Changing a nanobody against a DUF6973 domain-containing protein

The starting design was a 115-residue nanobody, modelled against helices and loops of a DUF6973 domain-containing protein from Flavobacteriaceae. Every structure and every shift in binding described here came from computation, and none was measured.

Target sequence: MSHPLFIVPTIRATKDCIRISADNYGRLHHENGPANAFRHALWNYLIAKRCFRIRHDKDSVLQWAEKITDWHEHAFPNTELAKTMDFHNNAVGRLVFRENPEKTESEIIELLKSMTLVSVKIDSNTKLASLKTQFIHILDQ

Starting nanobody: QLQLVESGGGLVQAGGSMRLSCAASRNTYGLTTGWHRQAPGKQRELVAKIKRDRTDYADSVKGRFTISRDNTKNTVYLQMNSLKVEDTAVYYCAAWLDLINLSYWGQGTQVTVSS

In silico complex, binder last:
């Protein structure tokens, strides 16, 4: 375990991410739509934010959030487009934390809900370089 | 992508009224939406903004301008009353998120107030 103090806050963030996603979007967050983008971004944000309370170092907590969520995405089979969507939205969640480390979780959850409304539908031909600050999705909801 | 299209600009005499419209291609309820203006030789300035039910105005337009929203048409309006020559500018509709670098801008509409 590279960061034993991060384990408990990571587990709690994961549980809360699922609960908050279900509370806001019901079962839609399990589909490859905008609600799924919300869940992935929130997951990365909460991991980083809660670990930041323990170690006040943005780079450390962001590297940890990336490691955990990348490991998860590699461990569970998915189509290449769905993996692309998930890695992208994970990175957006980390960007939101990097730009707003001192904002409350409640303020950021409202931001992420707004970003869900303007999520961009993609396909295998979509160029992602211009979408670095936006959620992406495969299935409209 | 979110697209914003302004309409309603033109020429008006001082003391007159004009209404600008900003049609959005998607719902912008959760975003901050508003109007900026840029007069010749001046910096672009925020005129009015709306987010959900909250509105805010530049001091120079308070009491004269009103921003409003029709969510059924995805449209935001700027009602401009008691117009002054110094209100002459290109007016831009914009939508943005305050906490990240994400903004959308229209092409602008000219408003000219003649004395």
């Amino acid at each position: 375990m590279s960061h034993p103090l991060f384990i408990v806050p990571t587990i709690r963030a994961t549980k809360d991410c699922i609960r908050i996603s279900a509370d806001n979007y019901g079962r839609l967050h399990h589909e490859n739509g905008p609600a799924n983008a919300f869940r992935h971004a929130l997951w990365n944000y909460l991991i980083a934010k809660r670990c930041f309370r323990i170690r006040h170092d943005k780079d450390s907590v962001l590297q940890w959030a990336e490691k955990i969520t990348d490991w998860h995405e590699h461990a569970f089979p998915n189509t290449e487009l769905a993996k692309t969507m998930d890695f992208h939205n994970n990175a957006v969640g980390r960007l939101v934390f990097r730009e707003n480390p001192e904002k409350t979780e409640s303020e950021i959850i409202e931001l992420l809900k707004s970003m869900t409304l303007v999520s961009v539908k993609i396909d295998s031909n979509t160029k992602l370089a211009s979408l670095k600050t936006q959620f992406i999705h495969i299935l409209d909801q | 992508q979110l697209q914003l299209v302004e309409s309603g600009g033109g020429l008006v005499q001082a003391g007159g009224s004009m209404r600008l419209s900003c049609a959005a291609s998607r719902n912008t309820y959760g975003l901050t939406t508003g109007w900026h203006r840029q007069a010749p030789g001046k910096q672009r300035e925020l005129v009015a903004k709306i987010k959900r039910d909250r509105t805010d105005y530049a001091d120079s337009v308070k009491g004269r301008f009103t921003i409003s929203r029709d969510n059924t048409k995805n449209t935001v309006y700027l009602q401009m009353n008691s117009l002054k020559v110094e209100d002459t500018a290109v007016y831009y509709c914009a939508a943005w998120l305050d906490l990240i670098n994400l903004s959308y801008w229209g092409q602008g509409t000219q408003v000219t107030v003649s004395s």

Residues are numbered sequentially along each chain, without an antibody numbering scheme. All of the nanobody's binding loops (CDRs) reached the target. In CDR1, Arg26 hydrogen-bonded to the backbone of target Leu117, and the backbone of Gly30 bonded to target Ser114. In CDR2, Arg52 formed a salt bridge with target Glu110.

CDR3 supplied mostly nonpolar contacts. Its Leu97 rested on target Leu111, Ile100 on target Met115 and Leu102 on target Gln134, which also formed a hydrogen bond with binder Tyr104. Binder Leu99 lay against target Lys103 and Leu111, while its backbone bonded to target Asn100.

1. The mutant with L97K and Y104H was predicted to diminish binding greatly relative to the start. In CDR3, Leu97 had covered target Leu111 and Tyr104 had bonded to target Gln134. The mutant could not be placed reliably, so its contacts were unknown. Burying a charged lysine beside leucine is usually costly, and the shorter histidine might have missed the glutamine, but neither effect was isolated.

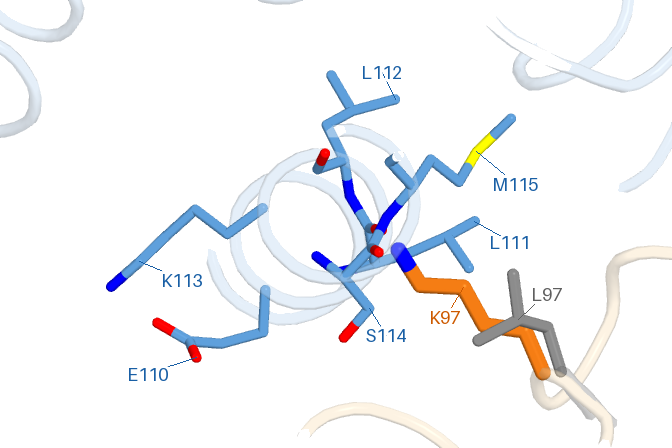
L97K laid onto the earlier design's pose near target Glu110, Leu111 and Met115, with the old side chain gray, the new one orange and target residues blue. Each close-up shows one of several predicted models, with close polar atoms joined by dashes; the text goes by what most predictions agree on, which may be fewer bonds.

2. G30F with L97W was computed to be strongly unfavorable. Binder Gly30 had bonded to target Ser114 through its backbone, and binder Leu97 had met target Leu111. No dependable binding arrangement emerged. Both changes introduced large aromatic rings, and either could have crowded the target helix.

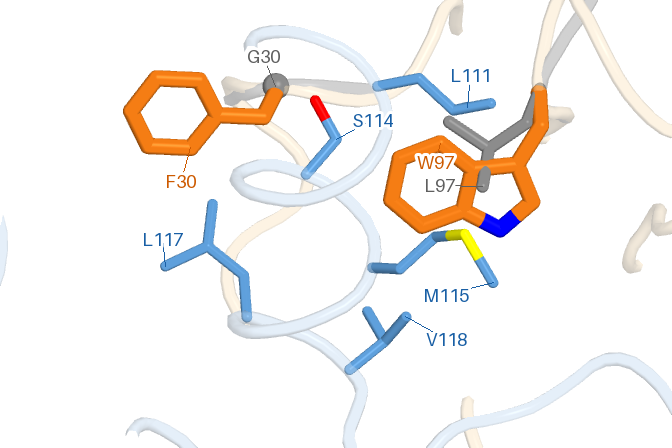
G30F and L97W laid onto the earlier design's pose, with target Leu111, Ser114, Met115 and Val118.

3. With G30L alone, predicted affinity was lower than for the start. The mutant's position on the target was uncertain, as was the fate of the bond to target Ser114. Glycine lacks a side chain and allows unusual backbone angles, so leucine, like phenylalanine before it, may have been too bulky or restrictive for this part of CDR1.

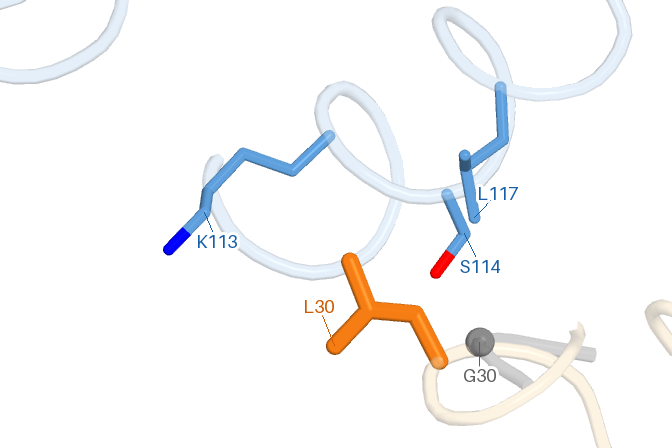
G30L beside target Lys113, Ser114 and Leu117.

4. The predicted effect of R52K with L99T was negative. Binder Arg52 had paired with target Glu110, and binder Leu99 had lain against target Lys103 and Leu111. The new contacts could not be assigned. Lysine kept the positive charge, whereas threonine offered less nonpolar surface than leucine, a plausible but unproven source of the loss.

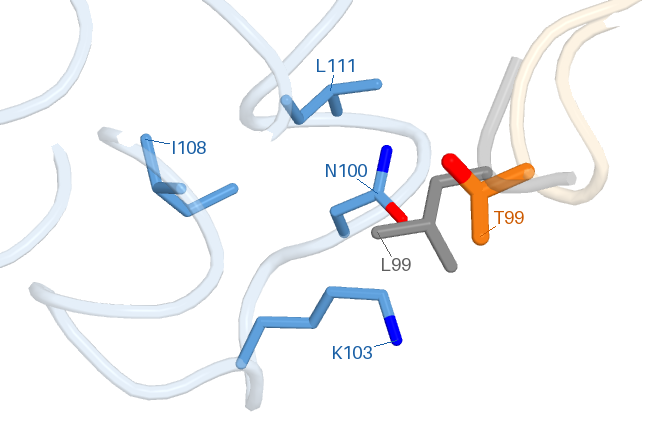
L99T among target Asn100, Lys103, Ile108 and Leu111.

5. L102Y was predicted to be highly damaging, leaving the start as the running best. The CDR3 leucine had leaned against target Gln134, and the mutant found no convincing placement. Because the change came alone, the loss traced to this position, where a long, rigid ring perhaps did not fit.

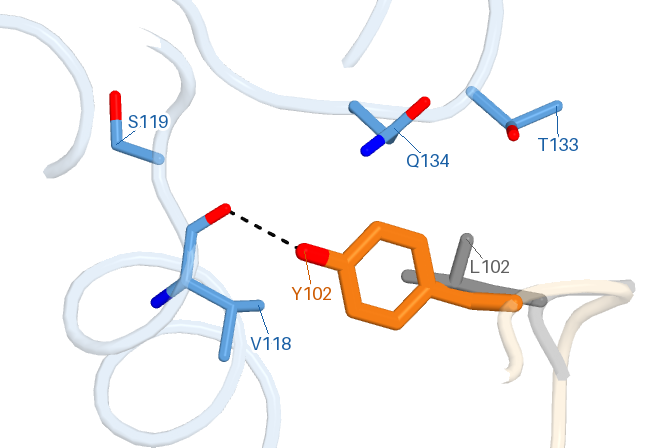
L102Y with target Val118, Ser119, Thr133 and Gln134.

6. T32Y was predicted to boost binding greatly, and this mutant became the running best. Neither threonine nor tyrosine at this CDR1 position touched the target consistently. Elsewhere, binder Arg26 lost its bond to target Leu117, and binder Leu99 lost contact with target Lys103. The contacts therefore did not explain the gain. The tyrosine may have supported the nanobody's own loops, though that remained conjecture.

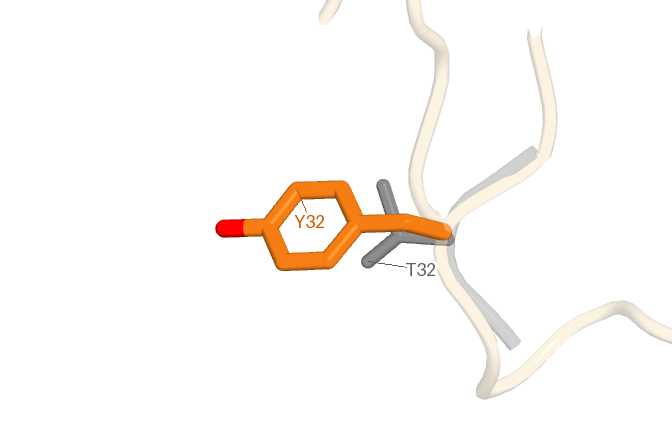
T32Y, with no target residue close enough to be drawn.

7. Adding L31M and R52Y gave a much lower predicted affinity, and the pair was dropped. Binder Leu31 had sat against target Ser114, which methionine only grazed, and Tyr52 replaced the salt bridge to target Glu110 with a faint contact. The backbone bond to Ser114 shifted from binder Gly30 to Tyr29, while binder Ile100 lost the contacts it had by then with target Leu95 and Thr133. Such scattered losses suggested a disturbance that extended into CDR3.

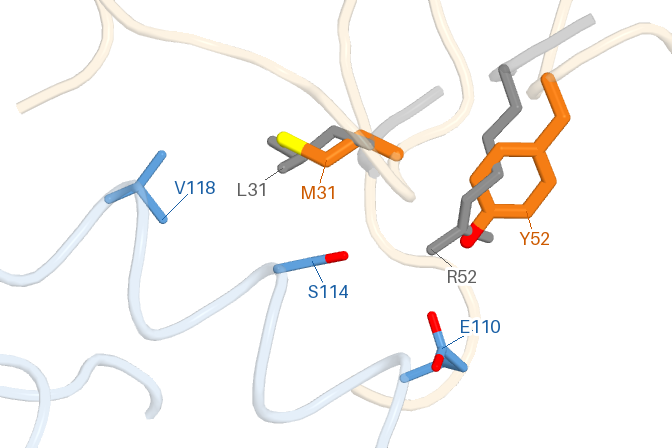
L31M and R52Y near target Glu110, Ser114 and Val118.

8. Adding L31M and D98E was computed to be favorable, and both joined T32Y in the running best. Binder Met31 only brushed target Ser114 and Val118, and CDR3 position 98 made no lasting target contact with either acidic side chain. Binder Arg26 regained its bond to the backbone of target Leu117. The benefit may have come indirectly through loop shape, and could not be credited to either change alone.

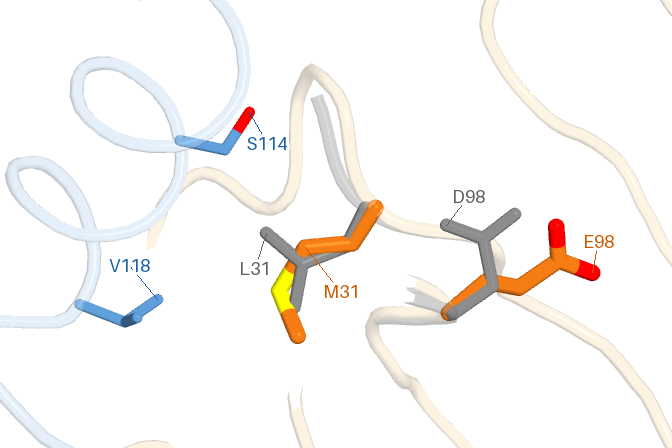
L31M and D98E with target Ser114 and Val118.

9. For Y29W with L102D, the predicted effect was strongly negative. In the running best, the backbone of Tyr29 bonded to target Ser114 and Leu102 lay against target Gln134. The mutant's geometry was unresolved. Aspartate put a short, charged group where a nonpolar one had been, although the larger tryptophan in CDR1 could also have contributed.

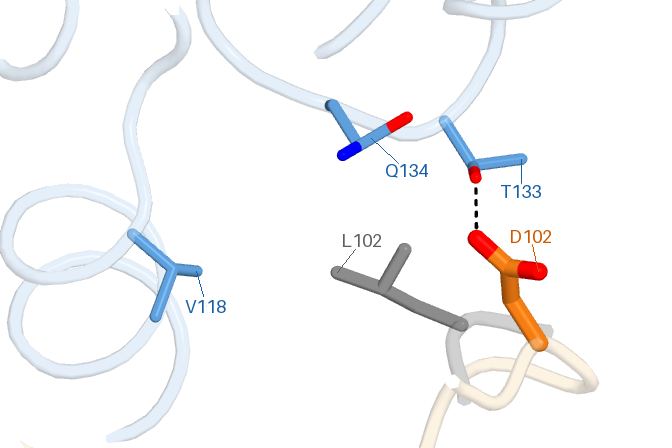
L102D near target Val118, Thr133 and Gln134.

10. I100P with L102K was predicted to diminish binding sharply. Binder Ile100 had nestled among target Leu95, Val96, Met115 and Thr133, with binder Leu102 against target Gln134. No trustworthy complex was obtained. Proline could have bent CDR3 and filled that largely hydrophobic patch poorly, while lysine again placed a charge at position 102.

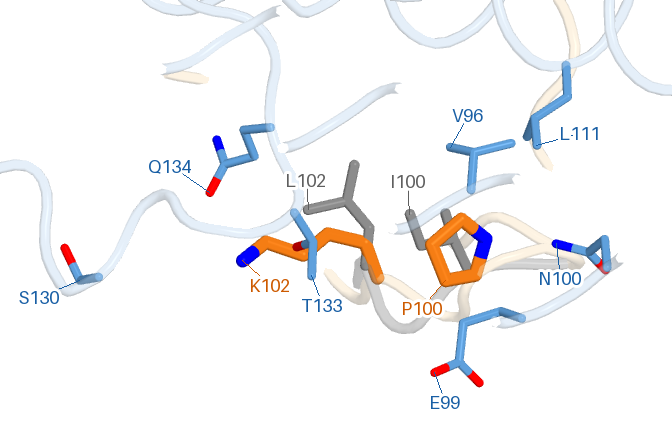
I100P and L102K laid onto the earlier design's pose, with target Val96, Asn100, Leu111, Thr133 and Gln134.

11. Y29N with R52Y was predicted to be advantageous, and both changes entered the running best. Binder Asn29 kept the backbone bond to target Ser114, an interaction that needs no aromatic ring. Binder Tyr52 again gave up the salt bridge and scarcely reached target Glu110. These contacts did not account for the gain, but they suggested that the salt bridge was dispensable here. L31M and R52Y, unfavorable in mutant 7, were now both present, so the accompanying changes apparently mattered.

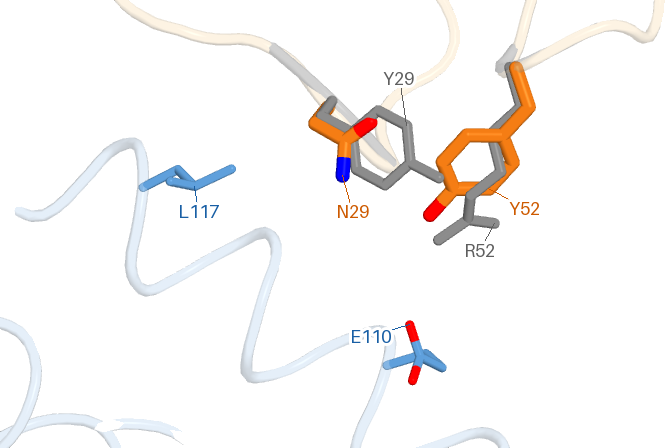
Y29N and R52Y with target Glu110 and Leu117.

12. With N29L and L102S, predicted affinity was lower than for the running best. Binder Leu29 preserved the backbone bond to target Ser114, but Ser102 only skimmed target Thr133 and Gln134. Binder Tyr104 settled against Gln134, and binder Asn27 lost contact with target Leu117. Serine was probably too small to replace leucine, though the disturbance in CDR1 offered another explanation.

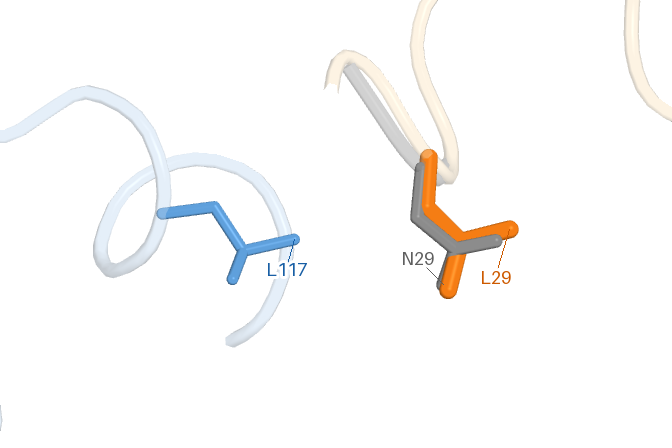
N29L beside target Leu117.

13. R26A together with N101G was computed to be very unfavorable. In the running best, Arg26 bonded to the backbone of target Ser119, and the backbone of Asn101 bonded to target Thr133. Where the mutant sat was unclear. Alanine could not supply arginine's side-chain hydrogen bond, and glycine, though still capable of a backbone bond, may have loosened CDR3.

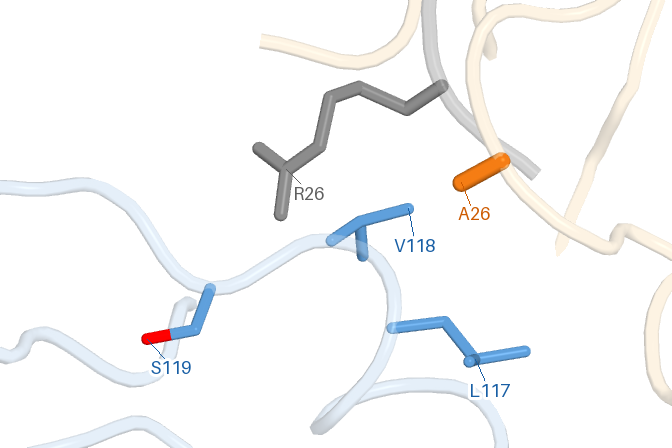
R26A with target Leu117, Val118 and Ser119.

14. L97M with L99V was predicted to be severely damaging. Both binder leucines had pressed against target Leu111, and the backbone of Leu99 had bonded to target Asn100. The mutant yielded no reliable contacts to compare. Both replacements were hydrophobic, so shape probably mattered at one or both sites: methionine is unbranched and flexible, and valine has a shorter reach.

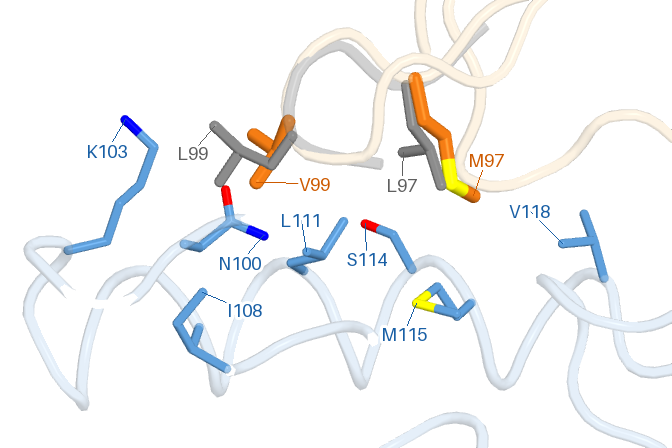
L97M and L99V among target Asn100, Lys103, Leu111 and Met115.

15. N29Q with L102Y had a large negative predicted effect, and the running best stood. Binder Asn29 had bonded through its backbone to target Ser114, and binder Leu102 had met target Gln134. The mutant could not be positioned with certainty. L102Y was the likelier cause, since it had fared similarly alone, although a contribution from glutamine was not excluded.

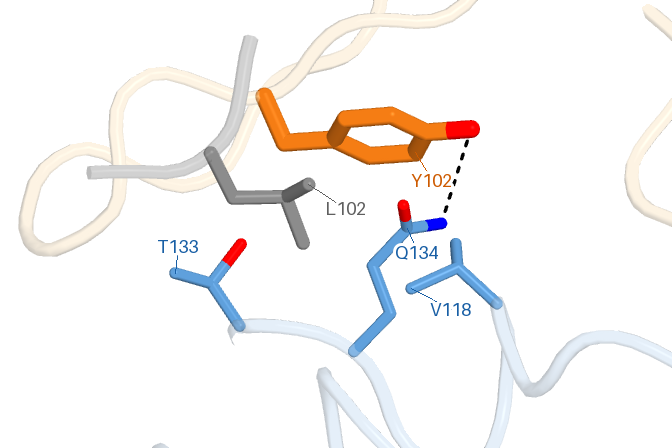
L102Y beside target Val118, Thr133 and Gln134.

The best design overall was mutant 11, which carried Y29N, L31M, T32Y, R52Y and D98E. Its predicted affinity was much higher than that of the start, and its interface was modelled with confidence.

Final nanobody: QLQLVESGGGLVQAGGSMRLSCAASRNTNGMYTGWHRQAPGKQRELVAKIKYDRTDYADSVKGRFTISRDNTKNTVYLQMNSLKVEDTAVYYCAAWLELINLSYWGQGTQVTVSS

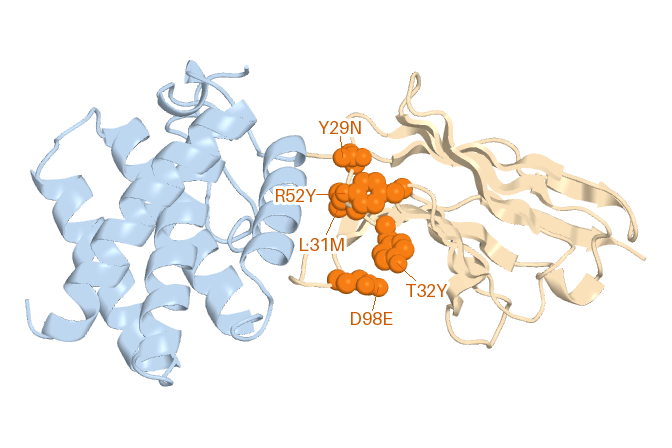
The whole final complex, with the target pale blue, the binder pale orange and side chains that differ from the start as orange spheres.

For this target, the predictions favored branched, nonpolar side chains in CDR3: Leu97 and Leu99 over target Leu111, Ile100 among target Leu95, Val96, Met115 and Thr133, and Leu102 against target Gln134. Around them, the binder backbone at positions 29, 99 and 101 bonded to target Ser114, Asn100 and Thr133, respectively. Binder Arg26 and Tyr104 added hydrogen bonds to target Ser119 and Gln134, while binder Gln1, Leu2 and Asn27 rested on target Val120, Val118 and Leu117.

The predictions also favored glycine at binder position 30 and tyrosine at 32, the only gain isolated to a single change, and they did not require a salt bridge to target Glu110. They argued against bulk at position 30 and tyrosine at 102. Less certainly, because the changes came in pairs, they argued against making the nonpolar CDR3 residues charged, smaller or differently shaped.